The starting design is a nanobody (VHH) of 112 residues, set against a bacterial VOC domain-containing protein. Structures are predicted rather than measured, and every change in binding comes from a computational model judging those predicted interfaces.

Target sequence: MFFQCAEAFVTIATNNFSELVDFYIQFLSQKPSNYIPNVYAQFQLSGLKIAIFKPKESHLAEFNDSFKSSMSLCLEVKDLETVMSHLENLGHPPFHEITNASHGREVYAYDIDGNRIILHQSHAKGKF

Starting nanobody: EVQLVESGGGLVQAGGSLRLSCVASGITLENRRMAWYRQPPGNERDWVATIFRELTKYADSVKGRFTVSRDNAKNTLYLQMNSLEPEDTATYYCWDGRRRIWGQGTLVTVSS

Predicted complex (target, then binder):
């Protein structure tokens, strides 16, 4: 018996819907691919769909501490310094310096709700 | 309604210190990305410092001299400015990164 899944994507709950969607529009330089104001928005990344939604009020407490989540959105990028400068221009500079590792370089960034975005640049230059 | 009100600006001699305050109403500052910007006379607004929970970051021009902090009980953001230089002369603005709201600013003048 093998696990079967027709589709997989990541969801981000927020009580700051308009602001968080605007952050991702600007950060990703793209409009949402499926958008219902104050309800739901989707973004299509390379090989990954992310969806932003406003949860029911009765569920808010379950989603309210993004800073302690073990999960992160990891983005493989062509030029780490360019993405860091882009975030700085949006008013959301990363807080830490670039970390070097055997597989590449990385830095943590955070969206307006504190969801962690790991920006990674592989040593393997052929990915782009 | 969200308001950010800066205070603590004034005239100070080079080498002196000032502490700026930004009192927020209509929002709670705890766990919120907040920043200080400054606008020198006749120039564009420059980023100075950001705080997000316990994470802080500073522009190179102010590192080691300025400290951003927050008092959640008073719902107030601070900028401690030490070793002031004439180049620090500017109107200083508090900024809320979630709503993208600015305060009205407080003028700091550093005389030589």
């Amino acid at each position: 018996m093998f696990f079967q899944c027709a589709e997989a994507f990541v969801t981000i709950a927020t009580n700051n819907f308009s602001e968080l969607v605007d952050f991702y529009i600007q950060f990703l330089s793209q409009k949402p691919s499926n958008y219902i104001p104050n309800v739901y928005a989707q973004f299509q990344l390379s090989g990954l769909k992310i969806a932003i939604f406003k949860p029911k009020e009765s569920h808010l407490a379950e989603f309210n501490d993004s800073f302690k989540s073990s999960m992160s959105l990891c983005l493989e990028v062509k030029d780490l310094e360019t993405v860091m400068s882009h975030l700085e221009n949006l008013g959301h500079p990363p807080f830490h310096e670039i970390t070097n590792a055997s597989h590449g370089r990385e830095v943590y960034a955070y969206d307006i709700d504190g969801n962690r975005i790991i920006l990674h640049q592989s040593h393997a230059k052929g990915k782009f | 309604e969200v308001q950010l009100v800066e205070s603590g600006g004034g005239l100070v001699q080079a080498g002196g210190s000032l502490r700026l305050s930004c009192v927020a109403s209509g929002i709670t500052l705890e766990n919120r990305r907040m920043a200080w910007y400054r606008q020198p006379p006749g120039n564009e607004r420059d980023w100075v410092a950001t705080i997000f929970r316990e994470l802080t970051k500073y522009a190179d021009s102010v590192k080691g001299r300025f400290t951003v902090s927050r008092d959640n009980a008073k719902n107030t953001l601070y900028l401690q400015m030490n070793s002031l230089e004439p180049e620090d002369t500017a109107t200083y603005y508090c900024w809320d990164g979630r709503r993208r709201i600015w305060g009205q600013g407080t003028l700091v003048t550093v005389s030589s």

Numbering is sequential along each chain and follows no antibody scheme. The nanobody's CDR2 covers an aromatic patch on the target. Its Thr50, Phe52, Leu55 and Lys57 all lie against the target's Phe95, with Phe52 also reaching Phe67, Tyr110 and Gly114. Beside them, the nanobody's Arg53 forms a salt bridge with the target's Asp65. In CDR1, Arg33 hydrogen-bonds to the target's His92. In CDR3, Trp95 rests on the target's Gly91, Arg98 lies along its Asn16 and Glu19, and Arg99 pairs with that glutamate. Changes always refer to nanobody residues.

The variant Arg33→Lys/Leu55→Ile/Lys57→Val/Arg99→Lys is a poorer predicted binder than the start. The original residues met the target's His92, Phe95, Tyr110 and Glu19, but the variant cannot be placed reliably. Even mild substitutions alter reach and branching, though no single one can be blamed here.

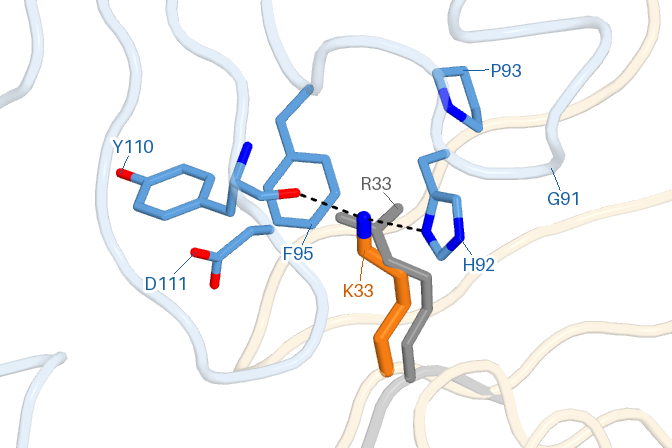
Arg33→Lys near the target's His92, Phe95 and Tyr110, with the old side chain gray, the new one orange and target residues blue. Each close-up shows one of several predicted models, with close polar atoms joined by dashes; the text counts only contacts that most of the models share.

Arg33→Pro/Phe52→Leu ranks better than the start and becomes the best design so far. Proline gives up the hydrogen bond to the target's His92 but sits against that ring and Ile112, while leucine keeps the target's Phe67, Phe95 and Tyr110. The nanobody's Thr50 now reaches the target's Pro93, and Arg98 hydrogen-bonds to the target's Ile112 backbone. Smaller side chains may let the surfaces settle closer.

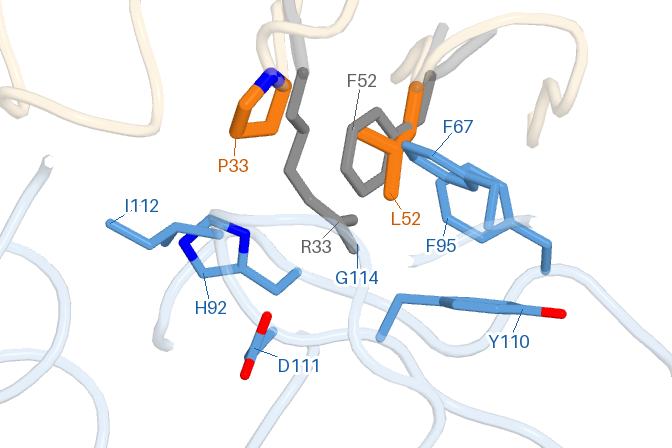
Phe52→Leu and Arg33→Pro with the target's Phe67, His92, Phe95, Tyr110 and Ile112.

Thr56→Ser is predicted to be harmless, ranking about level with the best design so far, and is not kept. Either residue only grazes the target's Phe95, so the missing methyl group probably matters little.

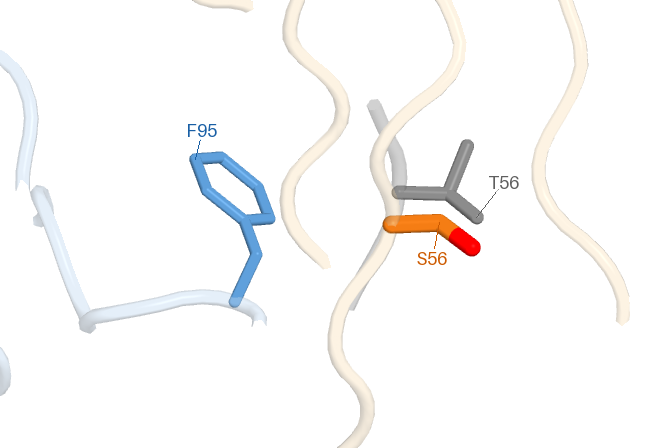
Thr56→Ser beside the target's Phe95.

Leu55→Lys is predicted to destabilize the complex severely. Leucine lay against the target's Phe95 and Tyr110, and with lysine no dependable arrangement emerges. The likely cost is putting a charge, which prefers water, where a hydrocarbon covered aromatic rings.

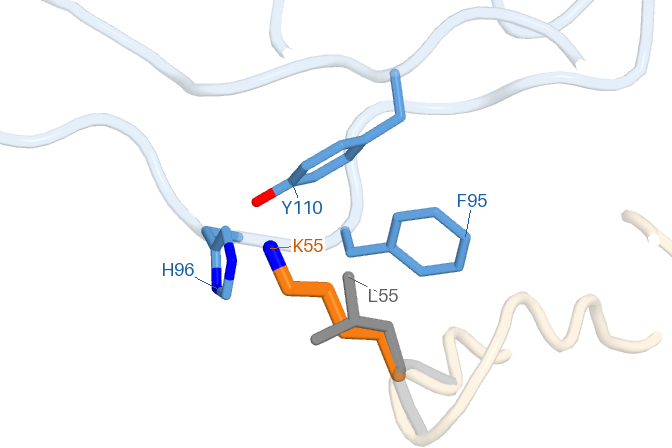
Leu55→Lys laid onto the earlier design's pose, near the target's Phe95, His96 and Tyr110.

Leu29→Ile/Asn31→Asp/Arg99→Lys/Arg100→Ser is a better predicted binder, and all four changes are carried forward. Asp31 gains contact with the target's Phe67, Lys99 preserves the salt bridge to its Glu19, and position 29 stays out of the interface. Ser100 gives up a hydrogen bond to the target's Leu90 backbone, so the contacts do not clearly explain the gain.

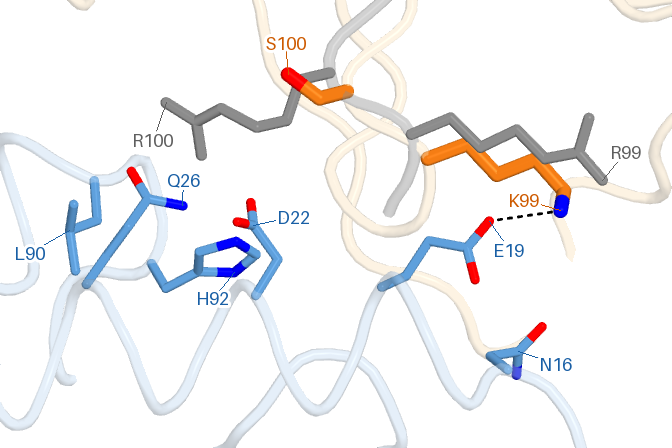
Arg99→Lys and Arg100→Ser near the target's Asn16, Glu19 and Leu90.

With Thr50→Val/Gly97→Asn, the design ranks far worse and has no trustworthy docking. Thr50 lay against the target's Pro93 and Phe95, and the Gly97 backbone hydrogen-bonded to the target's His92. Valine removes a hydroxyl, while asparagine adds bulk where there may be little room. Either could be responsible.

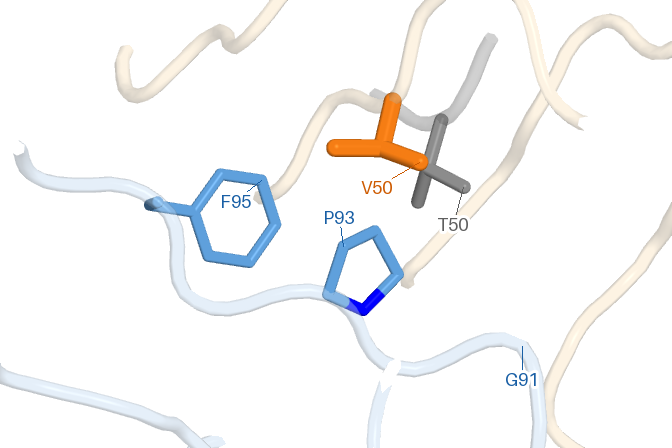
Thr50→Val beside the target's Gly91, Pro93 and Phe95.

Lys57→Arg/Lys99→Phe is predicted to be very harmful, leaving the binding mode uncertain. Phenylalanine cannot replace the salt bridge from Lys99 to the target's Glu19. Arginine keeps the charge of Lys57, but its broad tip may fit less well by the target's Pro93 and Phe95.

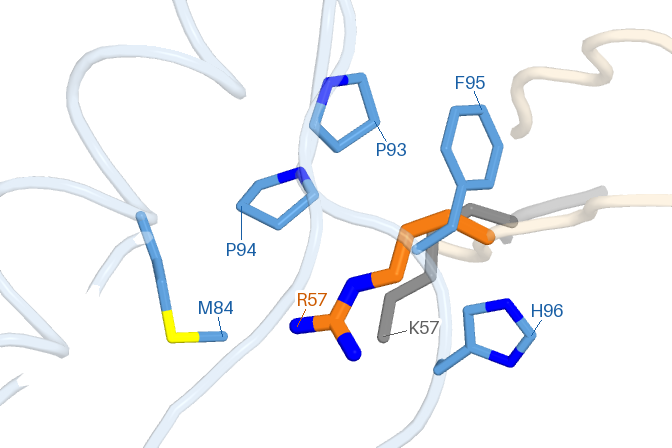
Lys57→Arg near the target's Pro93, Pro94 and Phe95.

The variant Asp31→Val/Pro33→Ser ranks worse. Position 31 leaves the target's Phe67, and Ser33 trades the target's His92 for a backbone hydrogen bond with Ile112. Other hydrogen bonds appear, but the nanobody's Trp95 loses the target's Gly91, and Arg98 loses the target's Asn16 and Ile112. New bonds apparently fail to repay the disturbance to CDR3.

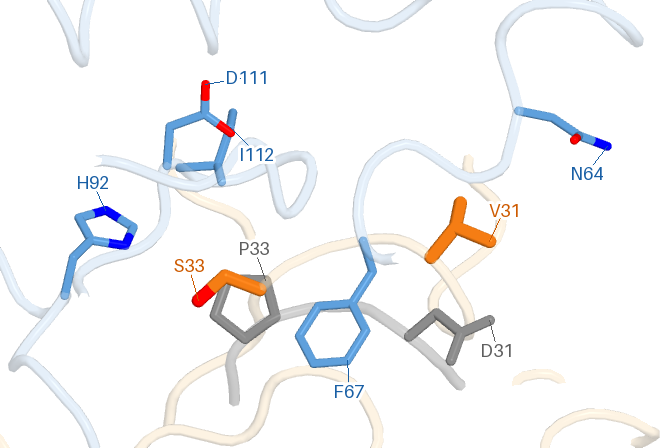
Pro33→Ser and Asp31→Val with the target's Asn64, Phe67, His92 and Ile112.

Leu52→Ile/Arg53→Tyr makes a much poorer predicted binder, whose position is unresolved. Both original residues touched the target's Phe67, and Leu52 also met its Phe95 and Tyr110. Isoleucine branches nearer the backbone than leucine and may fit these rings badly, though the bulky tyrosine could equally be at fault.

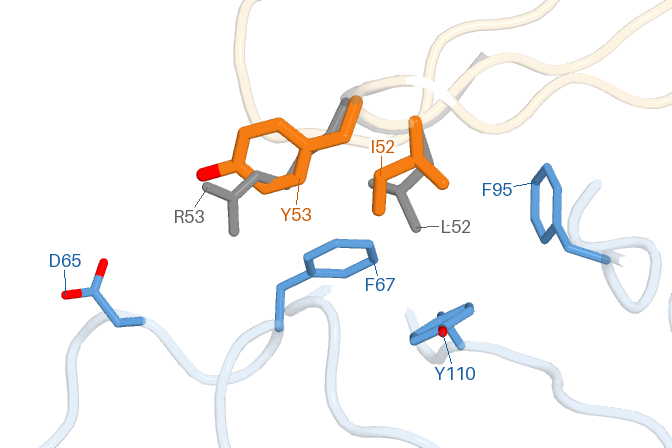
Leu52→Ile and Arg53→Tyr near the target's Asp65, Phe67, Phe95 and Tyr110.

Ile51→Ala/Arg98→Glu is predicted to destabilize the complex greatly, and no convincing fit is found. Ile51 only brushed the target's Phe95, whereas Arg98 engaged the target's Asn16 and Ile112 backbone and formed a salt bridge with its Asp113. Charge reversal facing that aspartate is the likelier cause, although alanine might also weaken CDR2's support.

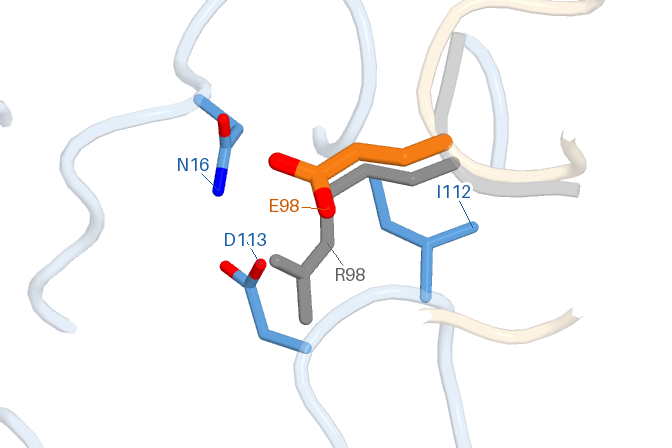
Arg98→Glu laid onto the earlier design's pose, by the target's Asn16, Ile112 and Asp113.

Tyr58→Glu is predicted to be helpful and joins the best design so far. Neither side chain keeps up a contact with the target, but the nanobody's Thr50 gains a hydrogen bond to the target's Gly91 backbone. The benefit may be indirect, through a shift in how CDR2 sits.

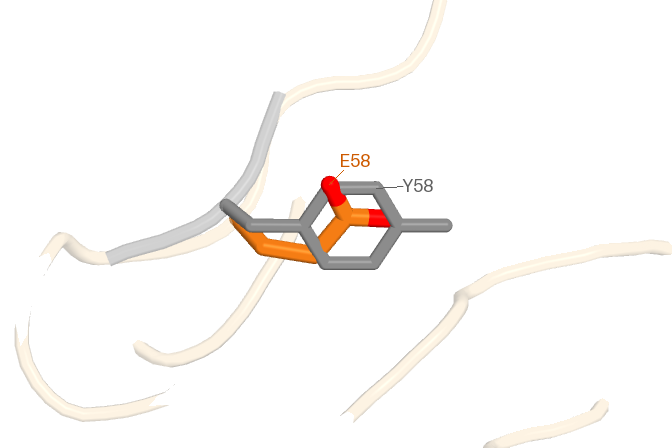
Tyr58→Glu, with no target residue close enough to be drawn.

Leu52→Glu ranks far worse, and the nanobody can no longer be positioned with confidence. Leucine sat among the target's Phe67, Phe95 and Tyr110. A carboxylate there would presumably lose water without finding a countercharge.

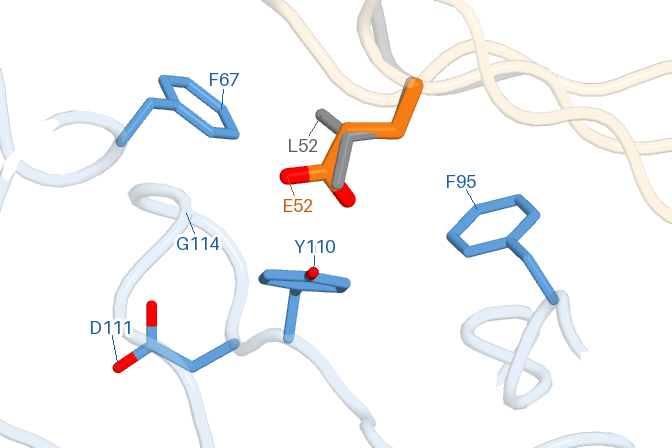
Leu52→Glu laid onto the earlier design's pose, among the target's Phe67, Phe95 and Tyr110.

Asp31→His/Leu55→Gly/Lys57→Arg/Gly97→Leu is a far poorer predicted binder, with no settled orientation. Glycine removes the side chain that covered the target's Phe95, His96 and Tyr110. Arginine replaces a lysine that hydrogen-bonded to the target's Pro94 backbone, and leucine may crowd the target's His92 and Ile112. Asp31 was only at the interface's edge. These effects cannot be separated.

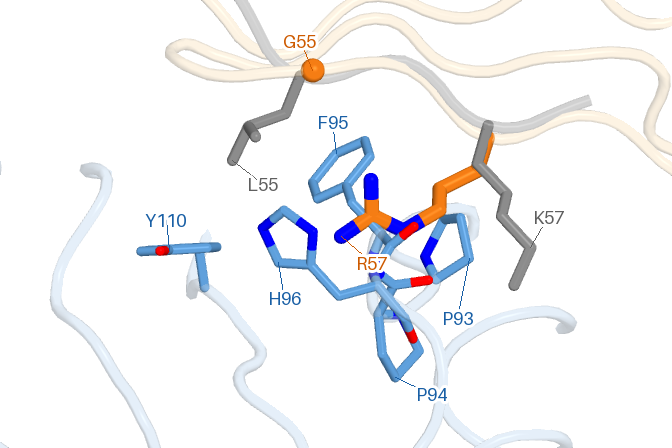
Lys57→Arg and Leu55→Gly laid onto the earlier design's pose, near the target's Pro94, Phe95, His96 and Tyr110.

Arg53→Leu/Leu55→Met is predicted to stabilize the complex, and both changes are kept. Leu53 stays on the target's Phe67 while giving up the salt bridge to Asp65, and Met55 retains the target's Phe95, His96 and Tyr110. Exposed salt bridges often contribute little, so a better nonpolar fit could outweigh that loss.

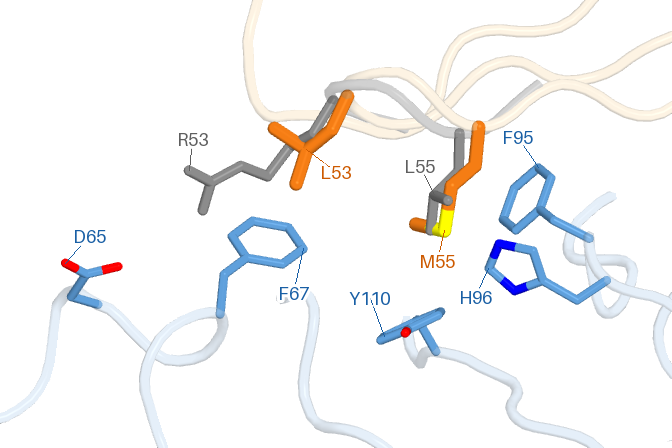
Leu55→Met and Arg53→Leu with the target's Asp65, Phe67, Phe95, His96 and Tyr110.

Leu52→Asp is predicted to be severely harmful, and yields no credible placement. Aspartate is shorter than glutamate but brings the same charge to the target's Phe67, Phe95 and Tyr110, supporting the inference that this spot needs a nonpolar occupant.

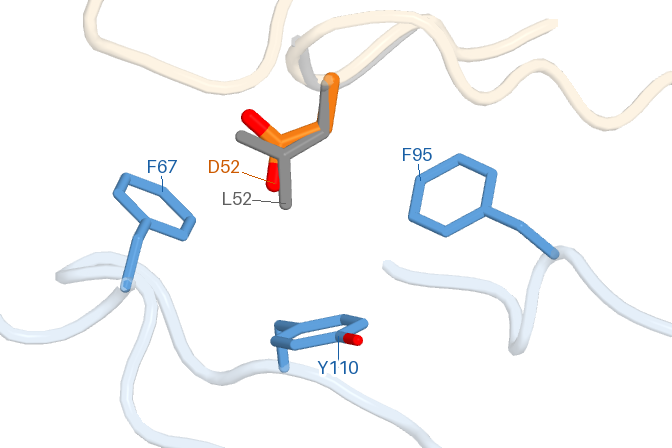
Leu52→Asp laid onto the earlier design's pose, among the target's Phe67, Phe95 and Tyr110.

Asp31→Ser/Ile51→Arg/Leu52→Asn/Thr56→Asp also ranks far worse, with its geometry in doubt. Positions 31, 51 and 56 only skimmed the target's Phe67 or Phe95. Suspicion falls on placing a polar amide at 52, among the target's rings, though arginine at 51 could disturb the nanobody itself.

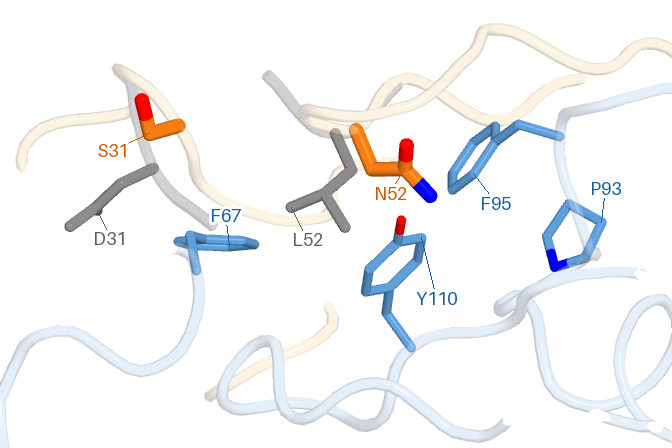
Leu52→Asn and Asp31→Ser laid onto the earlier design's pose, near the target's Phe67, Phe95 and Tyr110.

Asp31→Glu/Pro33→Gly/Met55→Phe/Gly97→Ala gives a much poorer predicted binder. Positions 31 and 97 keep their faint contacts, but Gly33 and the nanobody's Trp95 both lose the target's His92. Phe55 holds the target's Phe95 and His96 yet misses Tyr110. Thinner coverage at both places may explain the drop.

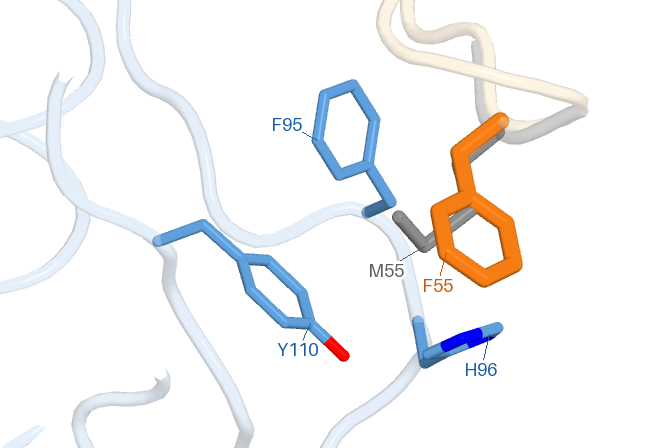
Met55→Phe beside the target's Phe95, His96 and Tyr110.

Leu52→Ile/Met55→Trp/Trp95→Thr/Lys99→Asn is predicted to destabilize the complex badly, and no clear binding mode remains. It reshapes two residues facing the target's aromatic patch, removes the ring that lay on the target's Gly91 and His92, and takes away the charge paired with its Glu19. Any of these could matter.

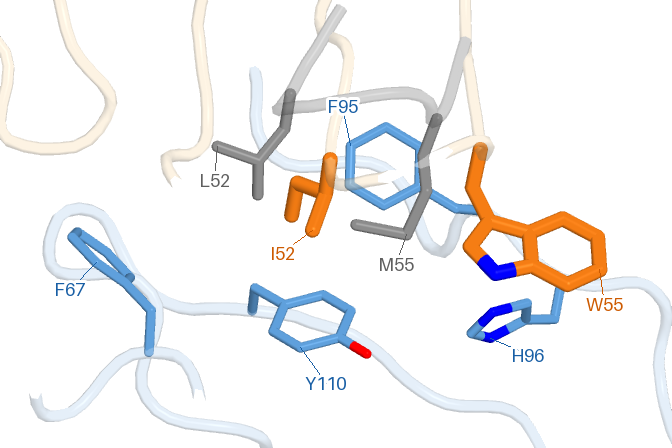
Met55→Trp and Leu52→Ile near the target's Phe67, Phe95, His96 and Tyr110.

The best design overall carries Leu29→Ile/Asn31→Asp/Arg33→Pro/Phe52→Leu/Arg53→Leu/Leu55→Met/Tyr58→Glu/Arg99→Lys/Arg100→Ser. It ranks far better than the start, and its interface is predicted with confidence. The framework takes part too, with Tyr37 hydrogen-bonding to the target's Gly91 backbone and Trp47 resting on the target's Glu88 and Pro93.

Final nanobody: EVQLVESGGGLVQAGGSLRLSCVASGITIEDRPMAWYRQPPGNERDWVATILLEMTKEADSVKGRFTVSRDNAKNTLYLQMNSLEPEDTATYYCWDGRKSIWGQGTLVTVSS

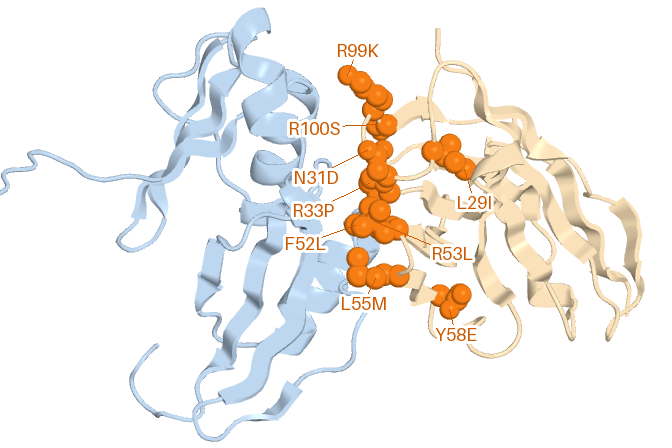
The whole final complex, with the target pale blue, the nanobody pale orange and side chains that differ from the start as orange spheres.

For this target, the predictions favor medium-sized nonpolar side chains over its Phe67, Phe95 and Tyr110: leucine at nanobody positions 52 and 53, and methionine at 55. Along the target's loop from Gly91 to Phe95, they favor the nanobody's Pro33, Thr50, Lys57 and Trp95. In CDR3, they favor positive charges at 98 and 99, facing the target's Asp113 and Glu19, respectively. Glutamate at 58 is predicted to help from outside the interface.

The clearest things to avoid are an acidic residue at 52 and lysine at 55, each predicted to be very harmful alone. Large rings at 55, arginine at 57, any side chain at 97 and loss of positive charge at 98 or 99 also look risky, though these were only tried alongside other changes.